The target is the FOG GGDEF domain from Bacillaceae, possibly one domain of a longer protein. GGDEF domains are best known for making the signaling molecule cyclic di-GMP.

Target sequence: MELISGFAVGVGLTILIYRSRLKRFHDHEPNEQEQRIVRLVEDSKDIVYYYQVKPEFKFKYISPSLDLYLGPGVVKAAMENPFDCFERSHPDDVDHLHNKVTGNLDYSKPILQRWLGPDGRYLWFEEHASPVYEDGQLVAVQGIIRNIDEKIQLQKDLEYRIYHDALTGIYNRQYFEQKAAFFNIKKNSPIAIILCDLDNLKMMNDSFGHKQGDRLLIETAKLLKSFSSDNISVSRIGGDEFAILLADKKEESVSDLINFIESSIALFNMDKQEYKIEISIGYAYSNRSIGKMDELLSIADANMYRVKRRKKEYTYGL

The site is mostly helical. Its nonpolar center includes Leu223, Phe227, Leu257, Phe260, Leu267, Phe268 and Met270. Charged residues surround it: Lys222, Lys249, Asp256, Glu262 and Asp271.

The binder is a 65-residue minibinder made of four short helices.

Starting design: MLTPEQEEAKEIFRRLIERYINDPEFRDMLLNQLDRAETPGELRILFDRDFERAERFLRRLEEEE

Folding the sequences together gives this model.
């Protein structure tokens, strides 16, 4: 909640409640400043409310913007039935809503809650509520409610981009490094690092163009990712390099997986002329991961490089 | 004409692909390639050194269930 929004809303809410009380007994003409504040509150997409709890439960004010999110007639229903909000709340959030209106809540913390929208799906809202006390007793709760579905989606999109390779869609180097650090420091497990390097990506790019090289990377990523599971993560860590972390398996299972990957590559390549996947694979294994991950990466890299050099010697007589 | 050994090898790899490959499109593509493998050269490239290891791997996976 922004400081400017909170100040403007607080003043606006006071004016709106004051006008409502005066209209019942006397006509009151707002000055220009009061009119500007009311327009600011009502033009906001945020929902401002004042909910009386004593002497009786009653909404004294709810922003018209509530109908924008929950559908027409919701403001009216809530003003007529002070318990309508409980019927719209997600079942898991109802106790928290009860705690809010009974004073059994830490009002200094924002409230995350879900309300049923017009299409039958729940919408996420963040609320900042303030209790109103008279003679030490809770008499009302007022607050600002903001729809945060767009913020949640943006955060998910950003997290996805942080940890996924833009070309291939699989995990990236940052994900691999974070996962490796976790096993190096936080969780001791049997672990393997498998490094894979595309043997001829540069030649593919040079012979058939970068779009064809990109297709080879995408197909390679799809093949490797197809072996992923809760214990196996697959990342692209460089232009032509992939890394697989495999946790909680015996070394024999790691070796068997590598052989199955190589057989799957052979199946994939069976009818290919231009997009053959040719990789050099090296791995390292330890029964214990704490403090070992840098060493394992170094060993896997050396093993991968040895395979790559041996292939060059066979092909070119080097 | 496939030998009984070659048919058994294809069946073992079929079961590995079906059990272990998570992506449905890639799984179906690999199964199609496996079904098309008919020449001795194609079969030798796929299975010559991996058949016994593939059988052990499949058996290990089935025992863990």
């Amino acid at each position: 909640m922004e400081l400017i929004s909170g100040f403007a809303v607080g003043v606006g809410l006071t004016i709106l409640i004051y006008r409502s009380r005066l209209k019942r007994f006397h006509d009151h003409e707002p000055n220009e400043q009061e009119q500007r504040i009311v327009r600011l509150v009502e033009d906001s997409k945020d929902i401002v409310y004042y909910y009386q709890v004593k002497p009786e439960f009653k909404f004294k004010y709810i922003s018209p913007s509530l109908d924008l999110y929950l559908g027409p007639g919701v403001v009216k229903a809530a003003m007529e039935n002070p318990f309508d909000c409980f019927e719209r709340s997600h079942p898991d959030d109802v106790d928290h809503l009860h705690n809010k209106v009974t004073g059994n809540l830490d009002y200094s913390k924002p409230i995350l809650q879900r309300w049923l929208g017009p299409d039958g799906r729940y919408l996420w809202f963040e609320e900042h509520a303030s209790p109103v006390y008279e003679d030490g007793q809770l008499v009302a709760v007022q607050g600002i409610i903001r729809n945060i579905d767009e913020k949640i989606q943006l955060q998910k999109d950003l997290e996805y981009r942080i940890y996924h390779d833009a070309l291939t869609g699989i995990y990236n180097r940052q994900y691999f490094e974070q996962k490796a650090a976790f096993f190096n420091i936080k969780k001791n497990s049997p672990i393997a690092i498998i490094l894979c390097d595309l043997d001829n990506l540069k030649m593919m790019n040079d012979s058939f163009g970068h779009k064809q090289g990109d297709r080879l990377l995408i197909e390679t990523a799809k093949l490797l990712k197809s072996f992923s599971s809760d214990n196996i993560s697959v990342s692209r860590i460089g232009g032509d390099e992939f890394a697989i972390l495999l946790a909680d398996k015996k070394e024999e299972s790691v070796s068997d997986l590598i052989n199955f990957i190589e057989s799957s590559i052979a199946l994939f390549n069976m009818d290919k002329q231009e997009y053959k996947i040719e990789i050099s694979i090296g791995y390292a294994y330890s029964n214990r991961s704490i403090g070992k991950m840098d060493e394992l990466l170094s060993i896997a890299d050396a093993n991968m490089y040895r395979v790559k050099r041996r292939k060059k010697e066979y092909t070119y007589g080097l | 004409m496939l030998t009984p050994e070659q048919e058994e090898a294809k069946e073992i790899f079929r079961r590995l692909i079906e059990r272990y490959i998570n992506d449905p499109e890639f799984r179906d593509m690999l199964l199609n390639q496996l079904d098309r493998a008919e020449t001795p050269g194609e079969l030798r490239i796929l299975f010559d050194r991996d058949f016994e290891r593939a059988e052990r791997f499949l058996r290990r996976l089935e025992e863990e269930e």

In the starting model, the binder's Phe13, Leu16, Ile17, Tyr20 and Phe57 gather around the target's Phe260, while Gln33 and Arg36 reach its Asp271. All structures here are modelled, and every reported effect rests on a computed interface score, not a measurement; whether any design really binds is unknown. Each design is compared with the parent, the best design so far.

## L16I + F57I

These substitutions change two nonpolar residues, on helices 1 and 4. The design scores far below the parent, which stays. In the parent, Leu16 contacts the target's Phe260, and Phe57 touches Asp256, Leu257 and Phe260. The new model is too uncertain to show what replaces those contacts. Isoleucine is still nonpolar but differs in shape and, at 57, lacks the aromatic ring, which may matter; the two effects cannot be separated.

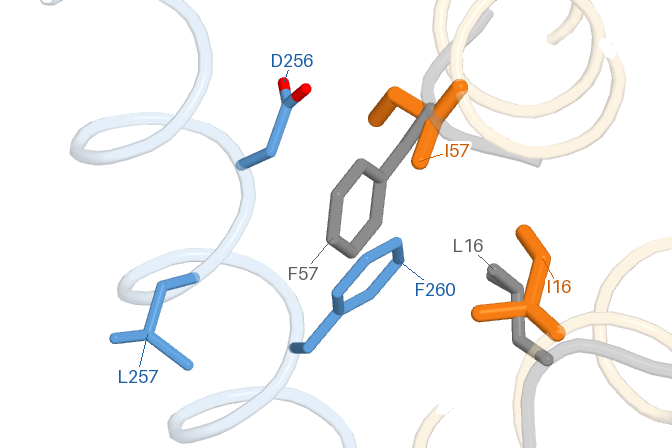
L16I and F57I near the target's Asp256, Leu257 and Phe260, with old side chains gray, new ones orange and target residues blue. These views use one predicted model apiece and draw its polar contacts as dashes; the text counts only contacts that most of the models share.

## L16A

Here Leu16 alone is shortened to alanine. The design ranks lower than the parent, which is kept. Leu16 lies against the target's Phe260, and alanine offers less nonpolar surface there, a likely reason for the drop. The binding pose is again uncertain, so the lost contact cannot be traced directly.

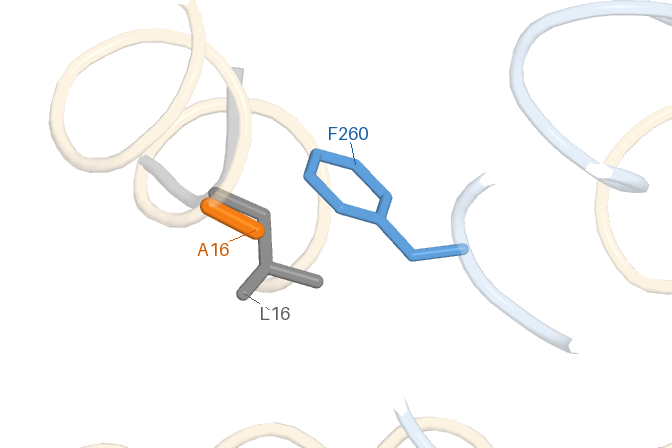
L16A beside the target's Phe260.

## Q33L

On helix 2, polar Gln33 becomes nonpolar leucine. The result falls far below the parent, which remains in place. Gln33's side chain hydrogen-bonds to the backbone of the target's Leu267 and to Asp271, and also touches Leu267 and Met270. Leucine is similar in size but cannot make those hydrogen bonds, which probably explains much of the loss, though the new pose is not reliable.

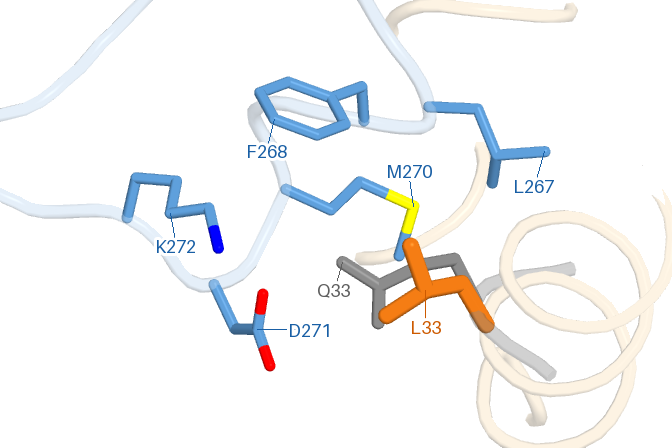
Q33L near the target's Leu267, Phe268, Met270, Asp271 and Lys272.

## D23N

This substitution removes a negative charge from the loop after helix 1. The design scores level with the parent, which is retained. Asp23 only grazes the target's Ser226, and so does Asn23. Elsewhere, the binder's Asn22 gains contact with Ser226, and Arg49 forms a salt bridge with Glu262. With so slight a contact at 23, losing the charge may simply matter little.

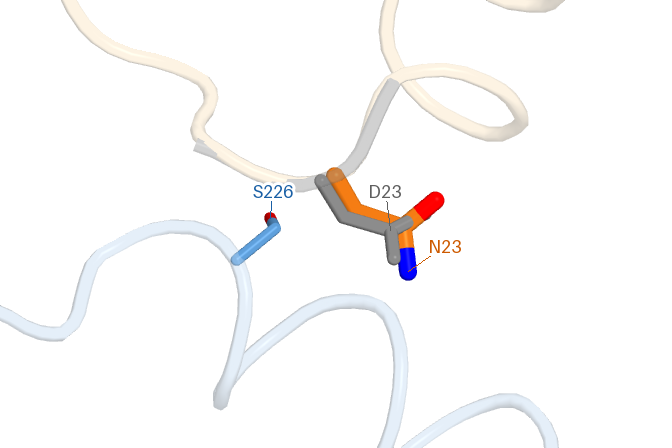
D23N beside the target's Ser226.

## L16R + D23Q

Helix 1 receives an arginine and the following loop a glutamine. This design ranks far lower, so the parent is unchanged. Leu16 had faced the target's Phe260, and Asp23 had lightly met Ser226; neither new residue has a trustworthy placement. A charged side chain suits a nonpolar neighbor like Phe260 poorly, which may contribute, but the pair does not isolate either change.

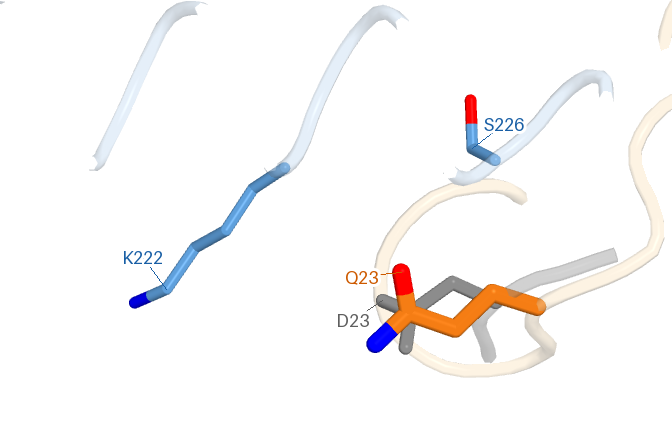
D23Q near the target's Lys222 and Ser226.

## I21V + F26V

Two nonpolar residues, one in the loop and one on helix 2, become smaller valines. The design scores above the parent and replaces it. Val21 keeps Ile21's contacts with the target's Phe227 and Phe260. At 26, contact shifts from Leu223 and Phe268 to Lys222 and Ser226. Nearby, the binder's Glu25 gains a salt bridge with Lys222, Asp23 meets Ser226 and Leu30 reaches Leu223, while Tyr20 loses Phe227 and Glu42 loses Met270. The smaller side chains may permit this rearrangement, but which one matters is unresolved.

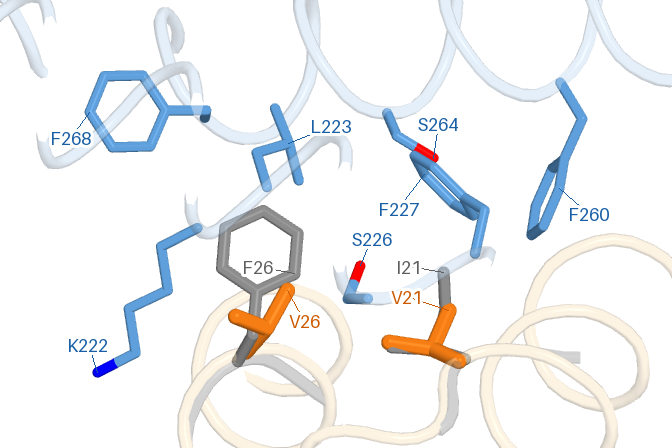
I21V and F26V near the target's Lys222, Leu223, Ser226, Phe227, Phe260, Ser264 and Phe268.

## R49G

In the loop before helix 4, Arg49 loses its entire side chain. The new design ranks higher and becomes the parent. Arg49 had hydrogen-bonded to the target's Asn259 and formed a salt bridge with Glu262; Gly49 has no steady contact. In exchange, the binder's Phe47 now touches Asn259 and Phe260, and its backbone hydrogen-bonds to Ser263, though Leu30 loses Leu223. Removing the bulky arginine may make room for Phe47's new contacts.

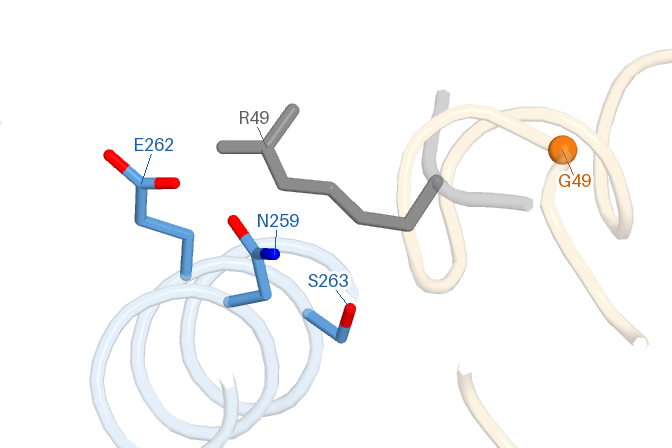
R49G near the target's Asn259, Glu262 and Ser263.

## A54F

On helix 4, small Ala54 becomes a large aromatic residue. Again the score rises above the parent's, and this design is carried forward. Ala54 had no steady target contact, whereas Phe54 lies against the target's Asn259, Phe260 and Ser263. The binder's Leu46 also gains a backbone hydrogen bond to Ser263 and contact with Ala266. Phe47 gives up Asn259 and Phe260, and Ile45 gives up Ala266. The added nonpolar, aromatic surface near Phe260 is a plausible source of the gain.

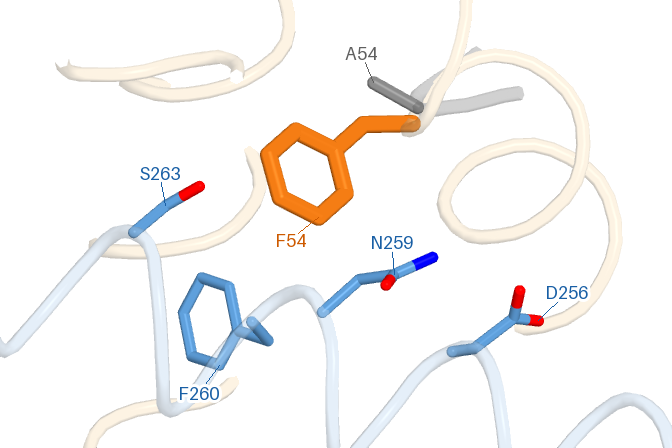
A54F near the target's Asp256, Asn259, Phe260 and Ser263.

## F51E + F57M

One phenylalanine becomes charged and another becomes a flexible, nonaromatic methionine. The design scores about the same as the parent, which stays. Residue 51 has no steady target contact before or after. Met57 retains Phe57's contacts with the target's Asp256 and Phe260. The binder's Tyr20 loses Phe227, Leu257 and Phe260, while Arg60 gains Glu252. These contacts do not explain why the overall result is even.

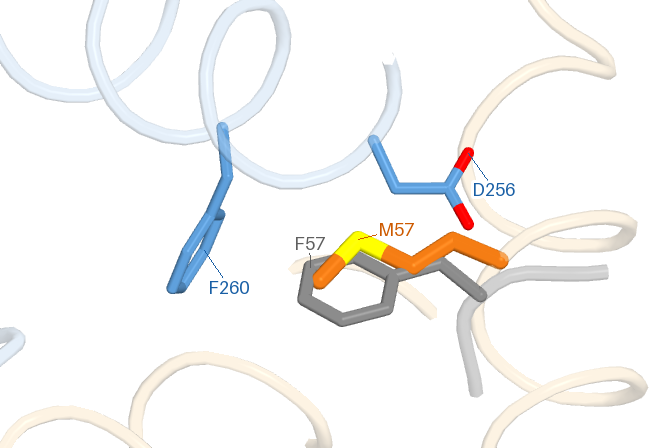
F57M near the target's Asp256 and Phe260.

## Q33L, on the current parent

The same glutamine-to-leucine substitution is made in the newer background. It scores far below the parent, which is kept. This time Leu33 is clearly placed, touching the target's Leu267 and Asp271, but both of Gln33's hydrogen bonds are gone. Tyr20 also loses Phe227 and Leu257, and Asn22 loses Ser226; Glu42 gains Met270. Nonpolar contact apparently does not make up for the missing polar ones.

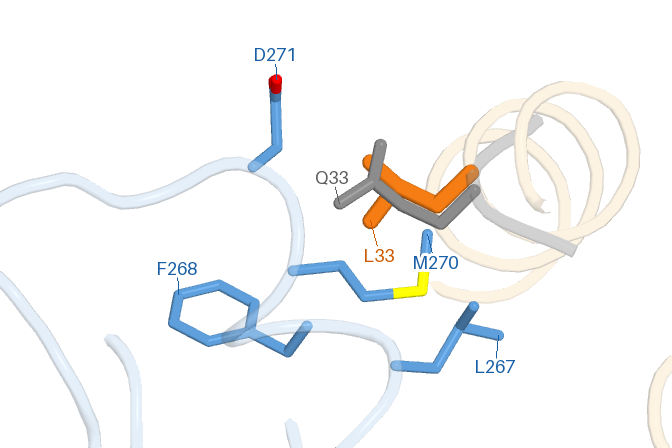
Q33L near the target's Leu267, Phe268, Met270 and Asp271.

## F57M

Phe57 is now changed to methionine on its own. The design ranks below the parent, which remains. Met57 still meets the target's Asp256 and Phe260, but Tyr20 loses Phe227 and Asn22 loses Ser226. Loss of the aromatic ring may be responsible, though the even result alongside F51E leaves the size of that cost in doubt.

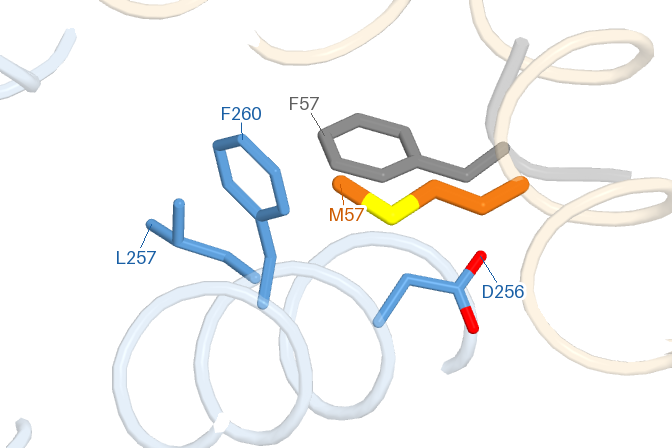
F57M near the target's Asp256, Leu257 and Phe260.

## L16A + Q33L

This pair shortens Leu16 and removes the polar group of Gln33. It ranks far lower than the parent, which stays. Ala16 still touches the target's Phe260, and Leu33 touches Leu267 and Asp271 without hydrogen bonds. Tyr20 and Asn22 lose contacts with Phe227, Leu257 and Ser226, despite a new contact from Arg60 to Asp256. The lost hydrogen bonds likely weigh heavily, as Q33L alone also scores far below this parent.

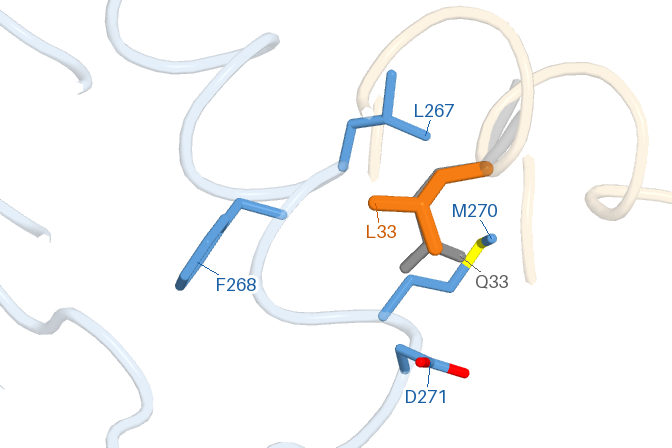
Q33L near the target's Leu267, Phe268, Met270 and Asp271.

## L16A + F57M

Two nonpolar residues facing Phe260 are replaced together. The design scores below the parent, which is retained. Ala16 keeps contact with the target's Phe260, and Met57 meets Asp256, Phe260 and now Asn259. Tyr20 loses Phe227 and Leu257, and Asn22 loses Ser226. Less nonpolar surface at 16 and no aromatic ring at 57 may both count, in unknown shares.

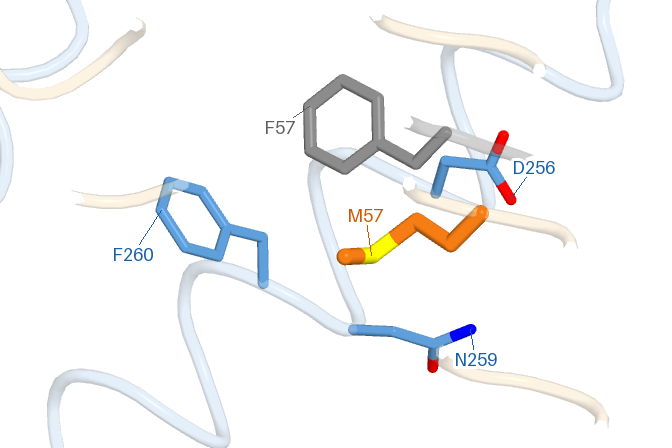
F57M near the target's Asp256, Asn259 and Phe260.

## Q33K

Gln33 becomes a longer, positively charged lysine. The result ranks lower, and the parent stands. Lys33 forms a salt bridge with the target's Asp271 and hydrogen-bonds to the backbone of Phe268, but gives up Gln33's hydrogen bond to the backbone of Leu267. Leu30 also loses Ser264 and Asn22 loses Ser226, while Glu42 gains Met270. The charge suits Asp271, yet apparently does not replace glutamine's full set of contacts.

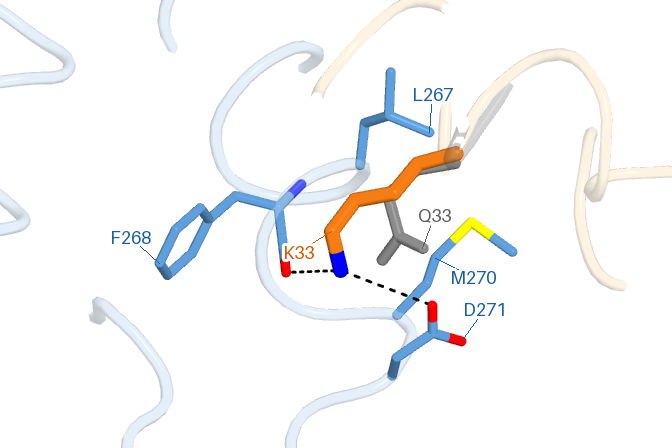
Q33K near the target's Leu267, Phe268, Met270 and Asp271.

## The final design

The best design is the parent carrying I21V, F26V, R49G and A54F. It ranks far above the starting design, and its modelled interface is confident.

Final design: MLTPEQEEAKEIFRRLIERYVNDPEVRDMLLNQLDRAETPGELRILFDGDFERFERFLRRLEEEE

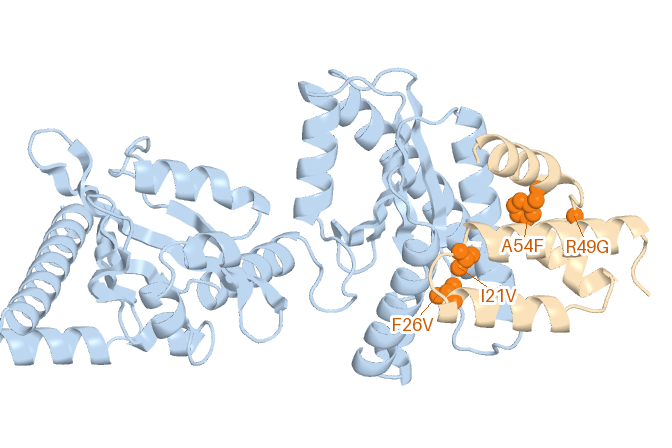
The whole final complex, with the target pale blue, the binder pale orange and the changed side chains as orange spheres.

## What this target wants from a binder

The predictions favor a nonpolar cluster around the target's Phe260. Leucine is the best residue tried at 16, where alanine alone scores lower. Phenylalanine at 54 helps, and at 57 it is favored over methionine, with some doubt from the even F51E pair.

Position 33 calls for a polar, uncharged side chain that can hydrogen-bond to both Leu267's backbone and Asp271. Glutamine fits; lysine costs something, and leucine costs much more.

Valines at 21 and 26 are favored as a pair, alongside a salt bridge from Glu25 to Lys222. Glycine at 49 is favored over arginine despite the lost salt bridge, so a charged contact is not always worth keeping. Position 23 tolerates asparagine.

What to avoid is trimming Leu16 or trading Gln33's hydrogen bonds for nonpolar contact. Arginine at 16 is also a doubtful choice, though it was tried only together with D23Q.